Designing an antibody Fv against a RelE/ParE family toxin

A proline, sitting where an early strand gives way to a helix, marks the site studied here on a type II toxin-antitoxin system RelE/ParE family toxin from Maribellus.

Target sequence: MKLYVLKIHPFAESELMDARKWYNFQKENLGDEFIREVEAKLKQIISNPHRFRKIRSDVRVAVLKRFPFSVVFSIAESHVEIYSFFHHSRNPKIWKRRTK

Starting Fv: VH: EVQLQQSGPELVQPGASVKISCKTSGYFTLVSRQHWVKQSHGKSLEWIGGILPFQESTSYKQSFKDKATLTVDKSSSTAYMELNSLTSEDSAVYYCATAGNLYWGQGTLVTVSA VL: DILLTQSPAILSVSPGERVSFSCRASQSGENASHWFQQRINGSPRLLIEYTSRLHSGIPSRFSGSGSGTDFTLTINSVESEDIADYYCQQQGYDPVTFGSGTKLEIK

Folding the sequences together gives this model.
């Protein structure tokens, strides 16, 4: 079974760290729980990225269970590019301009 | 709050190798790249490369691809950069940085004696 | 590679003056500019992230703006502690690149 190489857009990294900070402010350790769920989802994505639903011809989404966030990504030959850790109430234009 | 602590200054002979460490105290994440940056005396900042701890995957500026090797020890929250085949042009301060460059180490001076 | 061009190389101003630092990218697109301060013998310190977001703990006299290829850091009332070199950075594309810096001097 082939593992894809994970590449995370720097703006996605920022979204992730901002979300962690926000959740930790709401409840002690909640942001750390959020990150652990993201890491678990990323492991699923790099091992079988094609199982996740397309929302455009080149773009797929993986939805988190406990948090209103999705991982927005694309698949290349040997790697997965993460464009966003996207909160469902935000404008999708945020990540669309990061895709080609 | 995150702090990055780098290993101390190095005085080395030409042709030697050096390995610089960068230990993170506080929050350490697998999904944030650990970056390395060179600053020669009186010059601007130059990106060497980065490593993502999640898979230990690396990216290098082309000019450093054969000069630098980046690694990370997840269990100790410590990133490393090894510089090989040192010349006087490698004399510089080397910084590590993380979390979109929100946090920078104090720098490590490498001096390659002629 | 995305080249960042900073101008001027040196700014010399009096305390209390407004000063602006210019950074131009060689390509437009997903470029967001980060701004760093580096005092003598110090590490780079993040001031502005993603063009206009003031980093936590940075005085409100610092601000950032810009779009496309043109980015600006502004200090609305310069203080003596602001003597430093200032760098812009992009990290939307590898290799990550920095501007050549602008030195701020206080008269």
């Amino acid at each position: 079974m082939k593992l894809y190489v994970l590449k995370i857009h720097p703006f996605a990294e920022s979204e992730l760290m901002d979300a962690r900070k926000w959740y930790n402010f709401q409840k002690e350790n909640l942001g750390d729980e959020f990150i652990r769920e993201v890491e678990a989802k990323l492991k699923q994505i790099i091992s079988n990225p094609h199982r996740f639903r397309k929302i455009r011809s080149d773009v797929r989404v993986a939805v988190l269970k406990r948090f209103p966030f999705s991982v927005v990504f694309s698949i290349a030959e040997s790697h997965v590019e993460i464009y966003s850790f996207f909160h469902h109430s935000r404008n999708p234009k945020i990540w669309k301009r990061r895709t080609k | 709050e995150v702090q990055l602590q780098q290993s101390g200054p190095e005085l080395v002979q030409p042709g030697a190798s050096v390995k610089i460490s960068c230990k993170t105290s506080g929050y350490f994440t697998l999904v944030s790249r650990q970056h390395w940056v060179k600053q020669s005396h009186g010059k601007s900042l130059e990106w060497i490369g980065g490593i993502l701890p999640f898979q230990e995957s690396t990216s290098y500026k082309q000019s450093f691809k054969d000069k630098a090797t980046l690694t990370v020890d997840k269990s100790s929250s410590t990133a490393y950069m090894e510089l090989n085949s040192l010349t006087s042009e490698d004399s510089a301060v080397y910084y590590c940085a993380t979390a979109g460059n929100l946090y920078w180490g104090q720098g490590t001076l490498v001096t390659v004696s002629a | 590679d995305i080249l960042l061009t900073q101008s001027p190389a040196i700014l010399s101003v009096s305390p209390g003056e407004r000063v602006s630092f210019s950074c131009r990218a060689s390509q437009s697109g997903e470029n967001a500019s980060h701004w760093f301060q580096q005092r003598i013998n110090g590490s780079p310190r993040l001031l502005i992230e993603y063009t206009s977001r003031l980093h936590s703990g940075i005085p409100s006299r610092f601000s950032g703006s810009g779009s496309g290829t043109d980015f600006t850091l502004t200090i609305n009332s310069v203080e003596s502690e602001d003597i430093a070199d200032y760098y812009c950075q992009q990290q939307g594309y590898d290799p990550v690149t920095f501007g050549s810096g602008t030195k701020l001097e206080i008269k």

All structures and effects on binding are computed, reflecting how a model judges the interface, and none is measured. Numbering is sequential along each chain. Antibody residues are marked heavy or light, and unmarked residues are the target's. Each trial is compared with the working design, the best so far.

1. Problem: What does light R53H, in CDR-L2, do to the starting design?

Solution: It ranks lower and is dropped. The arginine forms a hydrogen bond with target S14 and a salt bridge with D18, while histidine holds no lasting contact. Shorter and mostly uncharged, it probably cannot replace arginine beside this acidic part of the helix.

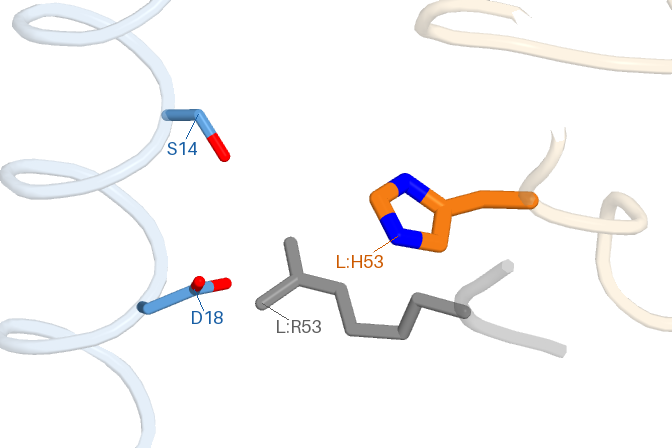
Light R53H near target S14 and D18, with the old side chain gray, the new one orange and target residues blue. The close-ups each come from a single predicted structure, whose polar contacts are dashed; some don't hold up in repeat predictions, and the text doesn't count them.

2. Problem: How does light Y93W, in CDR-L3, fare?

Solution: The design ranks higher and becomes the working design. Tyrosine has no stable contact, but tryptophan lies against target K7, I8, H9, E81, I82 and Y83. Its broader ring plausibly spans these strands better. Light E30 also gains a backbone hydrogen bond to H9, and light D94 a salt bridge with K7.

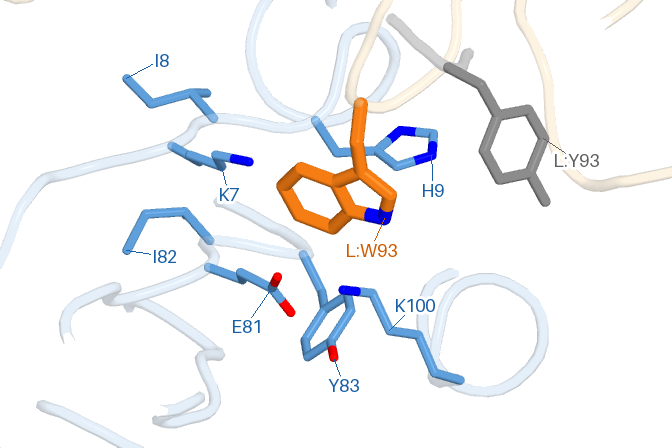
Light Y93W with target K7, I8, H9 and E81 to Y83, the old binder overlaid on the new pose.

3. Problem: What follows from heavy S32F in CDR-H1?

Solution: The ranking holds about level, so serine stays. Its hydrogen bond to target E13 gives way to ring contact with E13, L16 and M17, while heavy T29 loses M17 and heavy R33 loses its backbone bond to E13. Gains and losses may cancel.

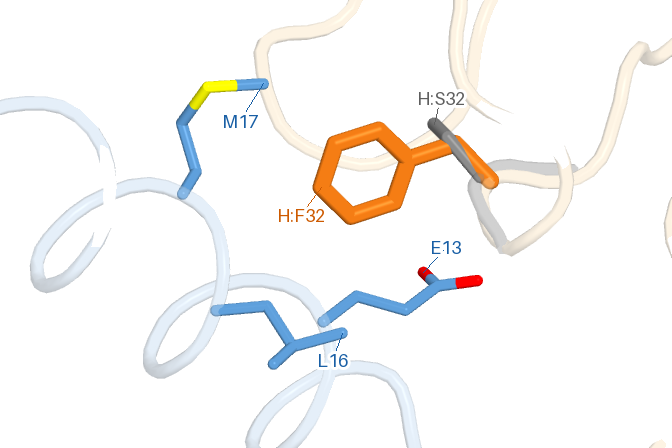
Heavy S32F beside target E13, L16 and M17.

4. Problem: Heavy R33D reverses a charge in CDR-H1. What happens?

Solution: The rank hardly moves, and the mutation is not kept. Arginine hydrogen-bonds to the backbone of target I8 and, through its own backbone, to E13; aspartate only grazes E13. Contacts from heavy T29 to M17 and light D94 to K7 also vanish. These interactions appear dispensable.

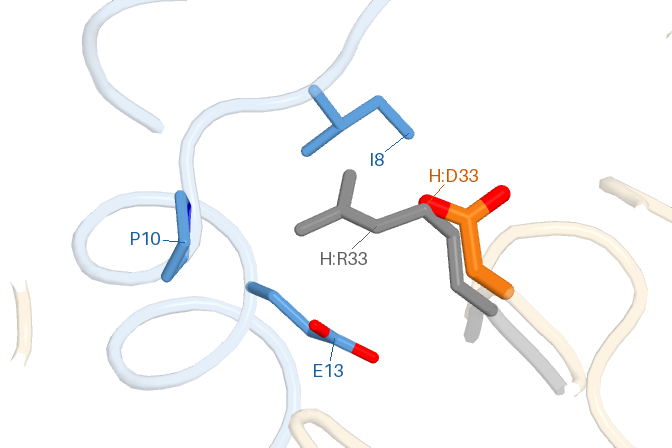
Heavy R33D near target I8, P10 and E13.

5. Problem: How does heavy V31L/R33K/A99F/G100N, spanning CDR-H1 and CDR-H3, compare?

Solution: It ranks higher, and all four mutations enter the working design. Heavy L31 keeps valine's contacts with target I8 and L16 and extends to E39 and L42. Heavy A99 and G100 only skimmed E13; now heavy F99 rests on M17, and heavy N100 fits against P10 and E13, hydrogen-bonding to the P10 backbone and, by its own backbone, to E13. Heavy K33 gives up arginine's bonds. Fuller coverage of the helices may explain the gain, but no single mutation can be credited.

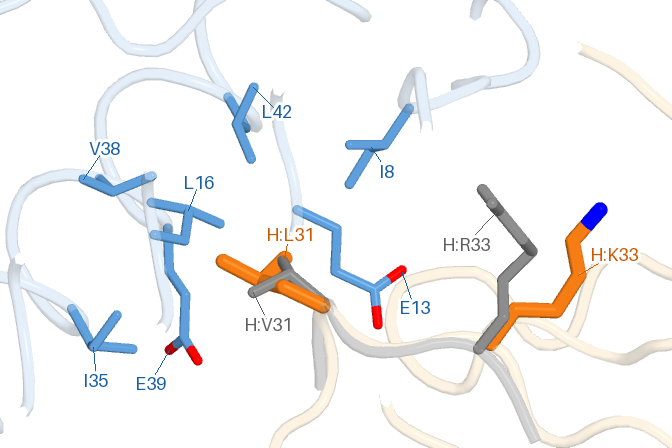
Heavy V31L/R33K with target I8, E13, L16, E39 and L42.

6. Problem: Where does heavy T29Y/L30Y/Q55M/N100K, which alters every heavy CDR, place?

Solution: Lower, so it is discarded. Heavy M55 touches target V5, L6 and I46 but loses glutamine's hydrogen bonds to the Y4 and L6 backbone. Heavy K100 trades the bonds at P10 and E13 for S14 contact and a D18 salt bridge. Heavy Y29 reaches M17, while heavy Y30 remains marginal. The lost amide bonds may outweigh the additions.

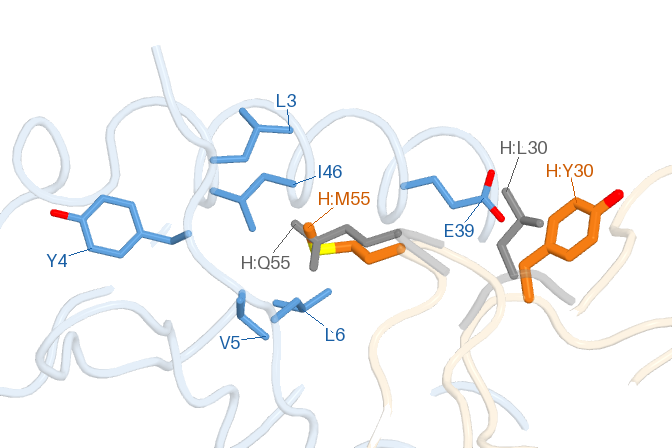
Heavy Q55M/L30Y near target Y4, V5, L6, E39 and I46.

7. Problem: What results from heavy L52V/F99W with light N31T/G92T?

Solution: This combination ranks lower and is set aside. In CDR-H2, the shorter heavy V52 no longer reaches target L6, while heavy W99 adds E13 to its M17 contact. Both light positions are peripheral before and after, though light Q91 loses P10 and light E30 its H9 bond. The cause cannot be singled out.

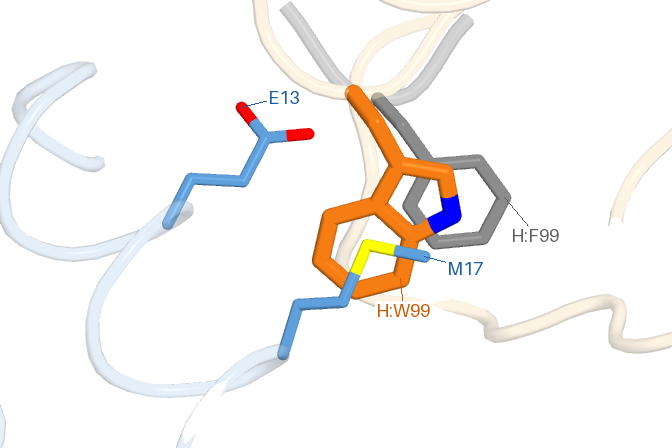
Heavy F99W against target E13 and M17.

8. Problem: What is the effect of heavy L31F in CDR-H1?

Solution: The two designs rank about alike, and leucine remains. Phenylalanine retains target I8, L16, E39 and L42 and adds I35, but heavy L52 loses L6 and heavy F54 loses E39. This largely hydrophobic patch seems to accept a ring without rewarding it.

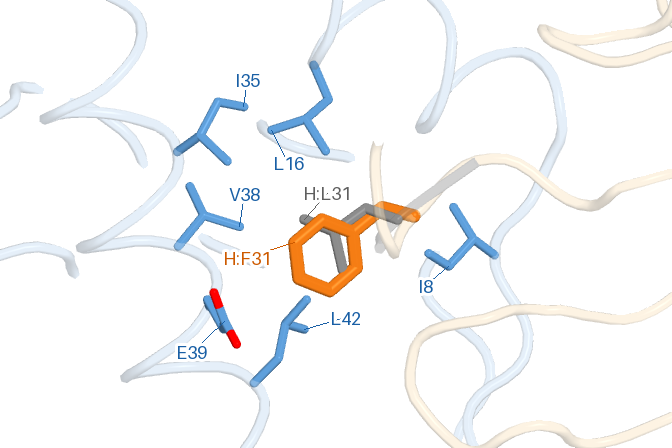
Heavy L31F among target I8, L16, I35, E39 and L42.

9. Problem: How does heavy S32F/F54L/S57T with light E30G turn out?

Solution: It ranks below the working design, which stands. In CDR-H2, heavy F54 covers target L6, E39, L42, K43 and I46, whereas leucine keeps only E39. Heavy F32 again meets E13, L16 and M17, and heavy T57 settles against V5. Light G30 loses F11, R97 and R98. The missing heavy F54 ring is a plausible cause, though it is not tested alone.

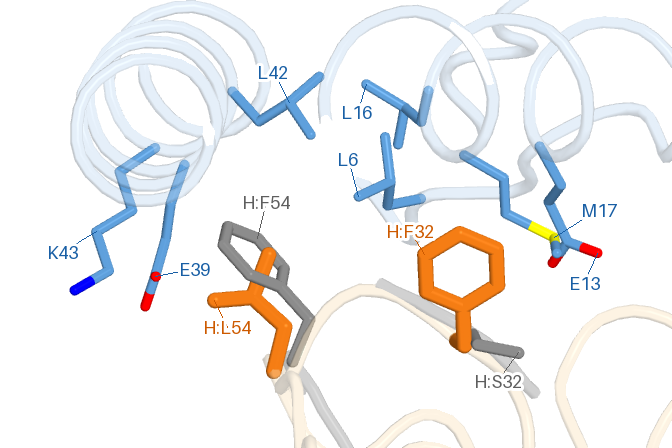
Heavy F54L/S32F with target L6, E13, M17, E39, L42 and K43.

10. Problem: What comes of heavy L31V/Q55W with light A32Y/Q91W?

Solution: The design ranks far lower and is rejected. Heavy V31 withdraws from target E39 and L42. Heavy W55 keeps V5 and I46 but, like methionine earlier, lacks the strand backbone bonds. Light Y32 and W91 both press against F11, yet heavy N100 loses its E13 bond and light E30 its H9 bond. The added bulk may disturb the polar pairings.

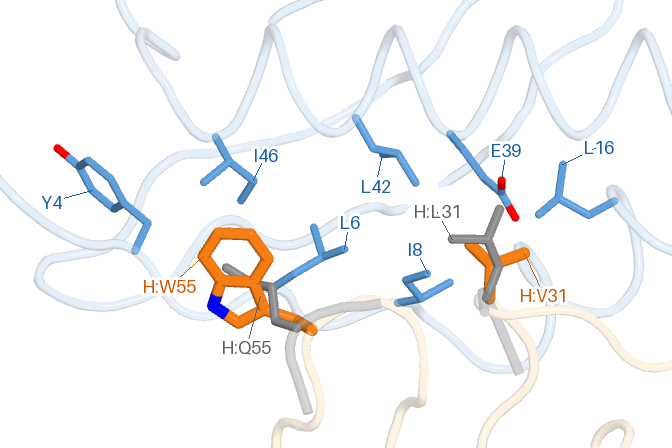
Heavy L31V/Q55W near target Y4, L6, E39, L42 and I46.

11. Problem: What does light E30G, in CDR-L1, do alone?

Solution: It ranks about the same and is not adopted. The salt bridge to target R97 and contacts with F11 and R98 go, but the backbone bond to H9 survives and light A32 takes up F11. The glutamate side chain seems to add little, which strengthens suspicion of heavy F54L in trial 9.

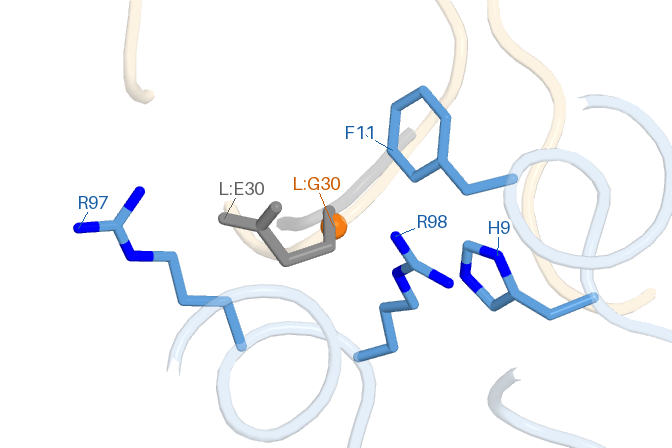
Light E30G beside target H9, F11, R97 and R98.

12. Problem: How does heavy Y27L/S57L/N100Y/Y103S compare?

Solution: It falls far lower, leaving the working design unchanged. Heavy L27 still meets target R20, heavy L57 contacts V5, and heavy position 103 has no firm contact either way. Heavy Y100 lies on E13 and M17 without asparagine's hydrogen bonds, and heavy F99 loses M17. As with lysine in trial 6, a larger residue may fit poorly here, though other mutations accompany both.

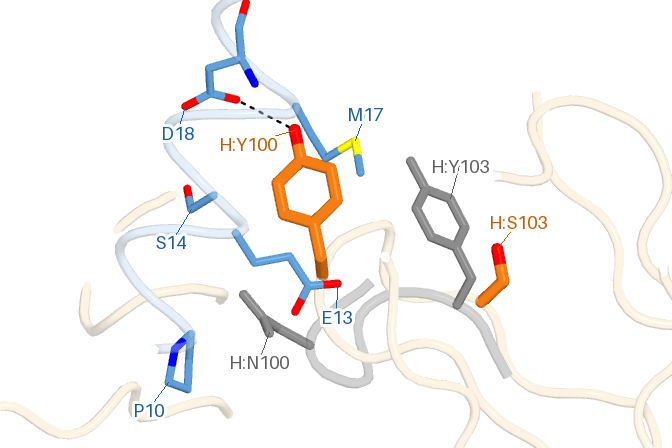
Heavy N100Y/Y103S near target P10, E13 and M17.

13. Problem: What happens with heavy L30Y/L52F/Q55W and light W93Y?

Solution: The variant ranks far lower and is abandoned. The model cannot place it reliably, so new contacts cannot explain the result. It does remove the light-chain tryptophan that helped in trial 2, along with the glutamine that bonds to target Y4 and L6.

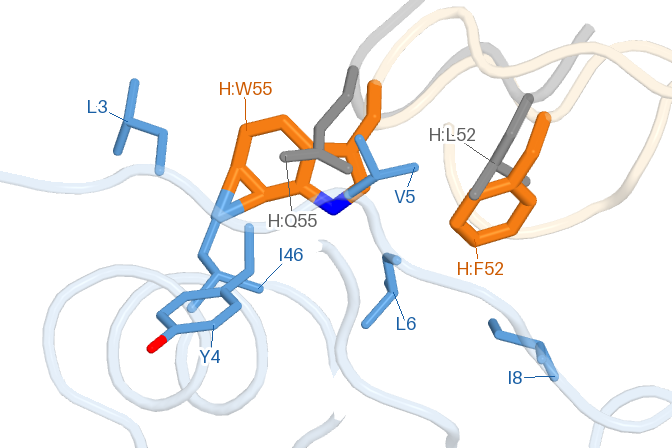
Heavy Q55W/L52F with target Y4, V5, L6, I8 and I46.

14. Problem: Where does heavy F54L/F99R with light R53H/G92L land?

Solution: A lower rank rules it out. Heavy L54 retains only target L42, heavy R99 leaves M17, and light H53 again forfeits the D18 salt bridge. Light L92 loses glycine's faint touch on P10. Only light R53H has ranked lower alone, so the others' shares are uncertain.

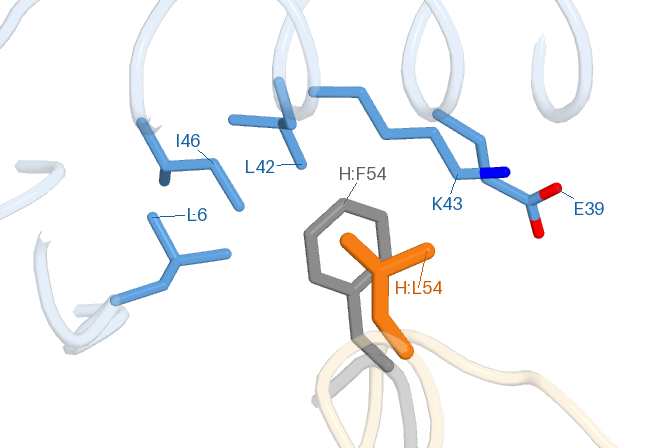
Heavy F54L among target L6, E39, L42, K43 and I46.

15. Problem: What does light N31Y change in CDR-L1?

Solution: The rank is essentially unchanged, and asparagine stays. Both side chains merely brush target F11, so the ring apparently finds little to engage.

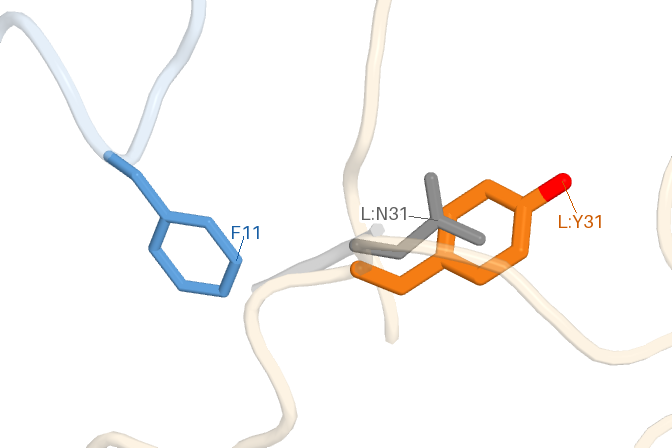
Light N31Y next to target F11.

The best design overall is that of trial 5, carrying light Y93W and heavy V31L/R33K/A99F/G100N. It ranks far higher than the start, and its interface is predicted with confidence.

Final Fv: VH: EVQLQQSGPELVQPGASVKISCKTSGYFTLLSKQHWVKQSHGKSLEWIGGILPFQESTSYKQSFKDKATLTVDKSSSTAYMELNSLTSEDSAVYYCATFNNLYWGQGTLVTVSA VL: DILLTQSPAILSVSPGERVSFSCRASQSGENASHWFQQRINGSPRLLIEYTSRLHSGIPSRFSGSGSGTDFTLTINSVESEDIADYYCQQQGWDPVTFGSGTKLEIK

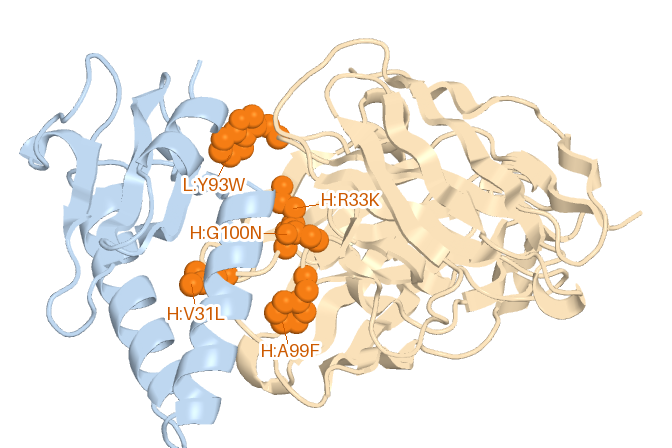
The final complex, target pale blue and binder pale orange, with side chains that differ from the start as orange spheres.

The predictions most clearly favor tryptophan at light 93, across target K7 to H9, E81 and Y83, and arginine at light 53, facing D18. Evidence from combined mutations also favors hydrophobic side chains at heavy 31 (leucine or phenylalanine, toward I8, L16 and L42), heavy 52 (leucine, on L6), heavy 54 (phenylalanine, among L6, L42 and I46) and heavy 99 (phenylalanine, on M17). Amides seem to suit the exposed backbone: glutamine at heavy 55 for Y4 and L6, and asparagine at heavy 100 for P10. Heavy 32 and 33 and light 30 and 31 tolerate the changes tried. The predictions argue against histidine at light 53 and, less directly, against shrinking the hydrophobic anchors or swapping those amides for bulkier side chains.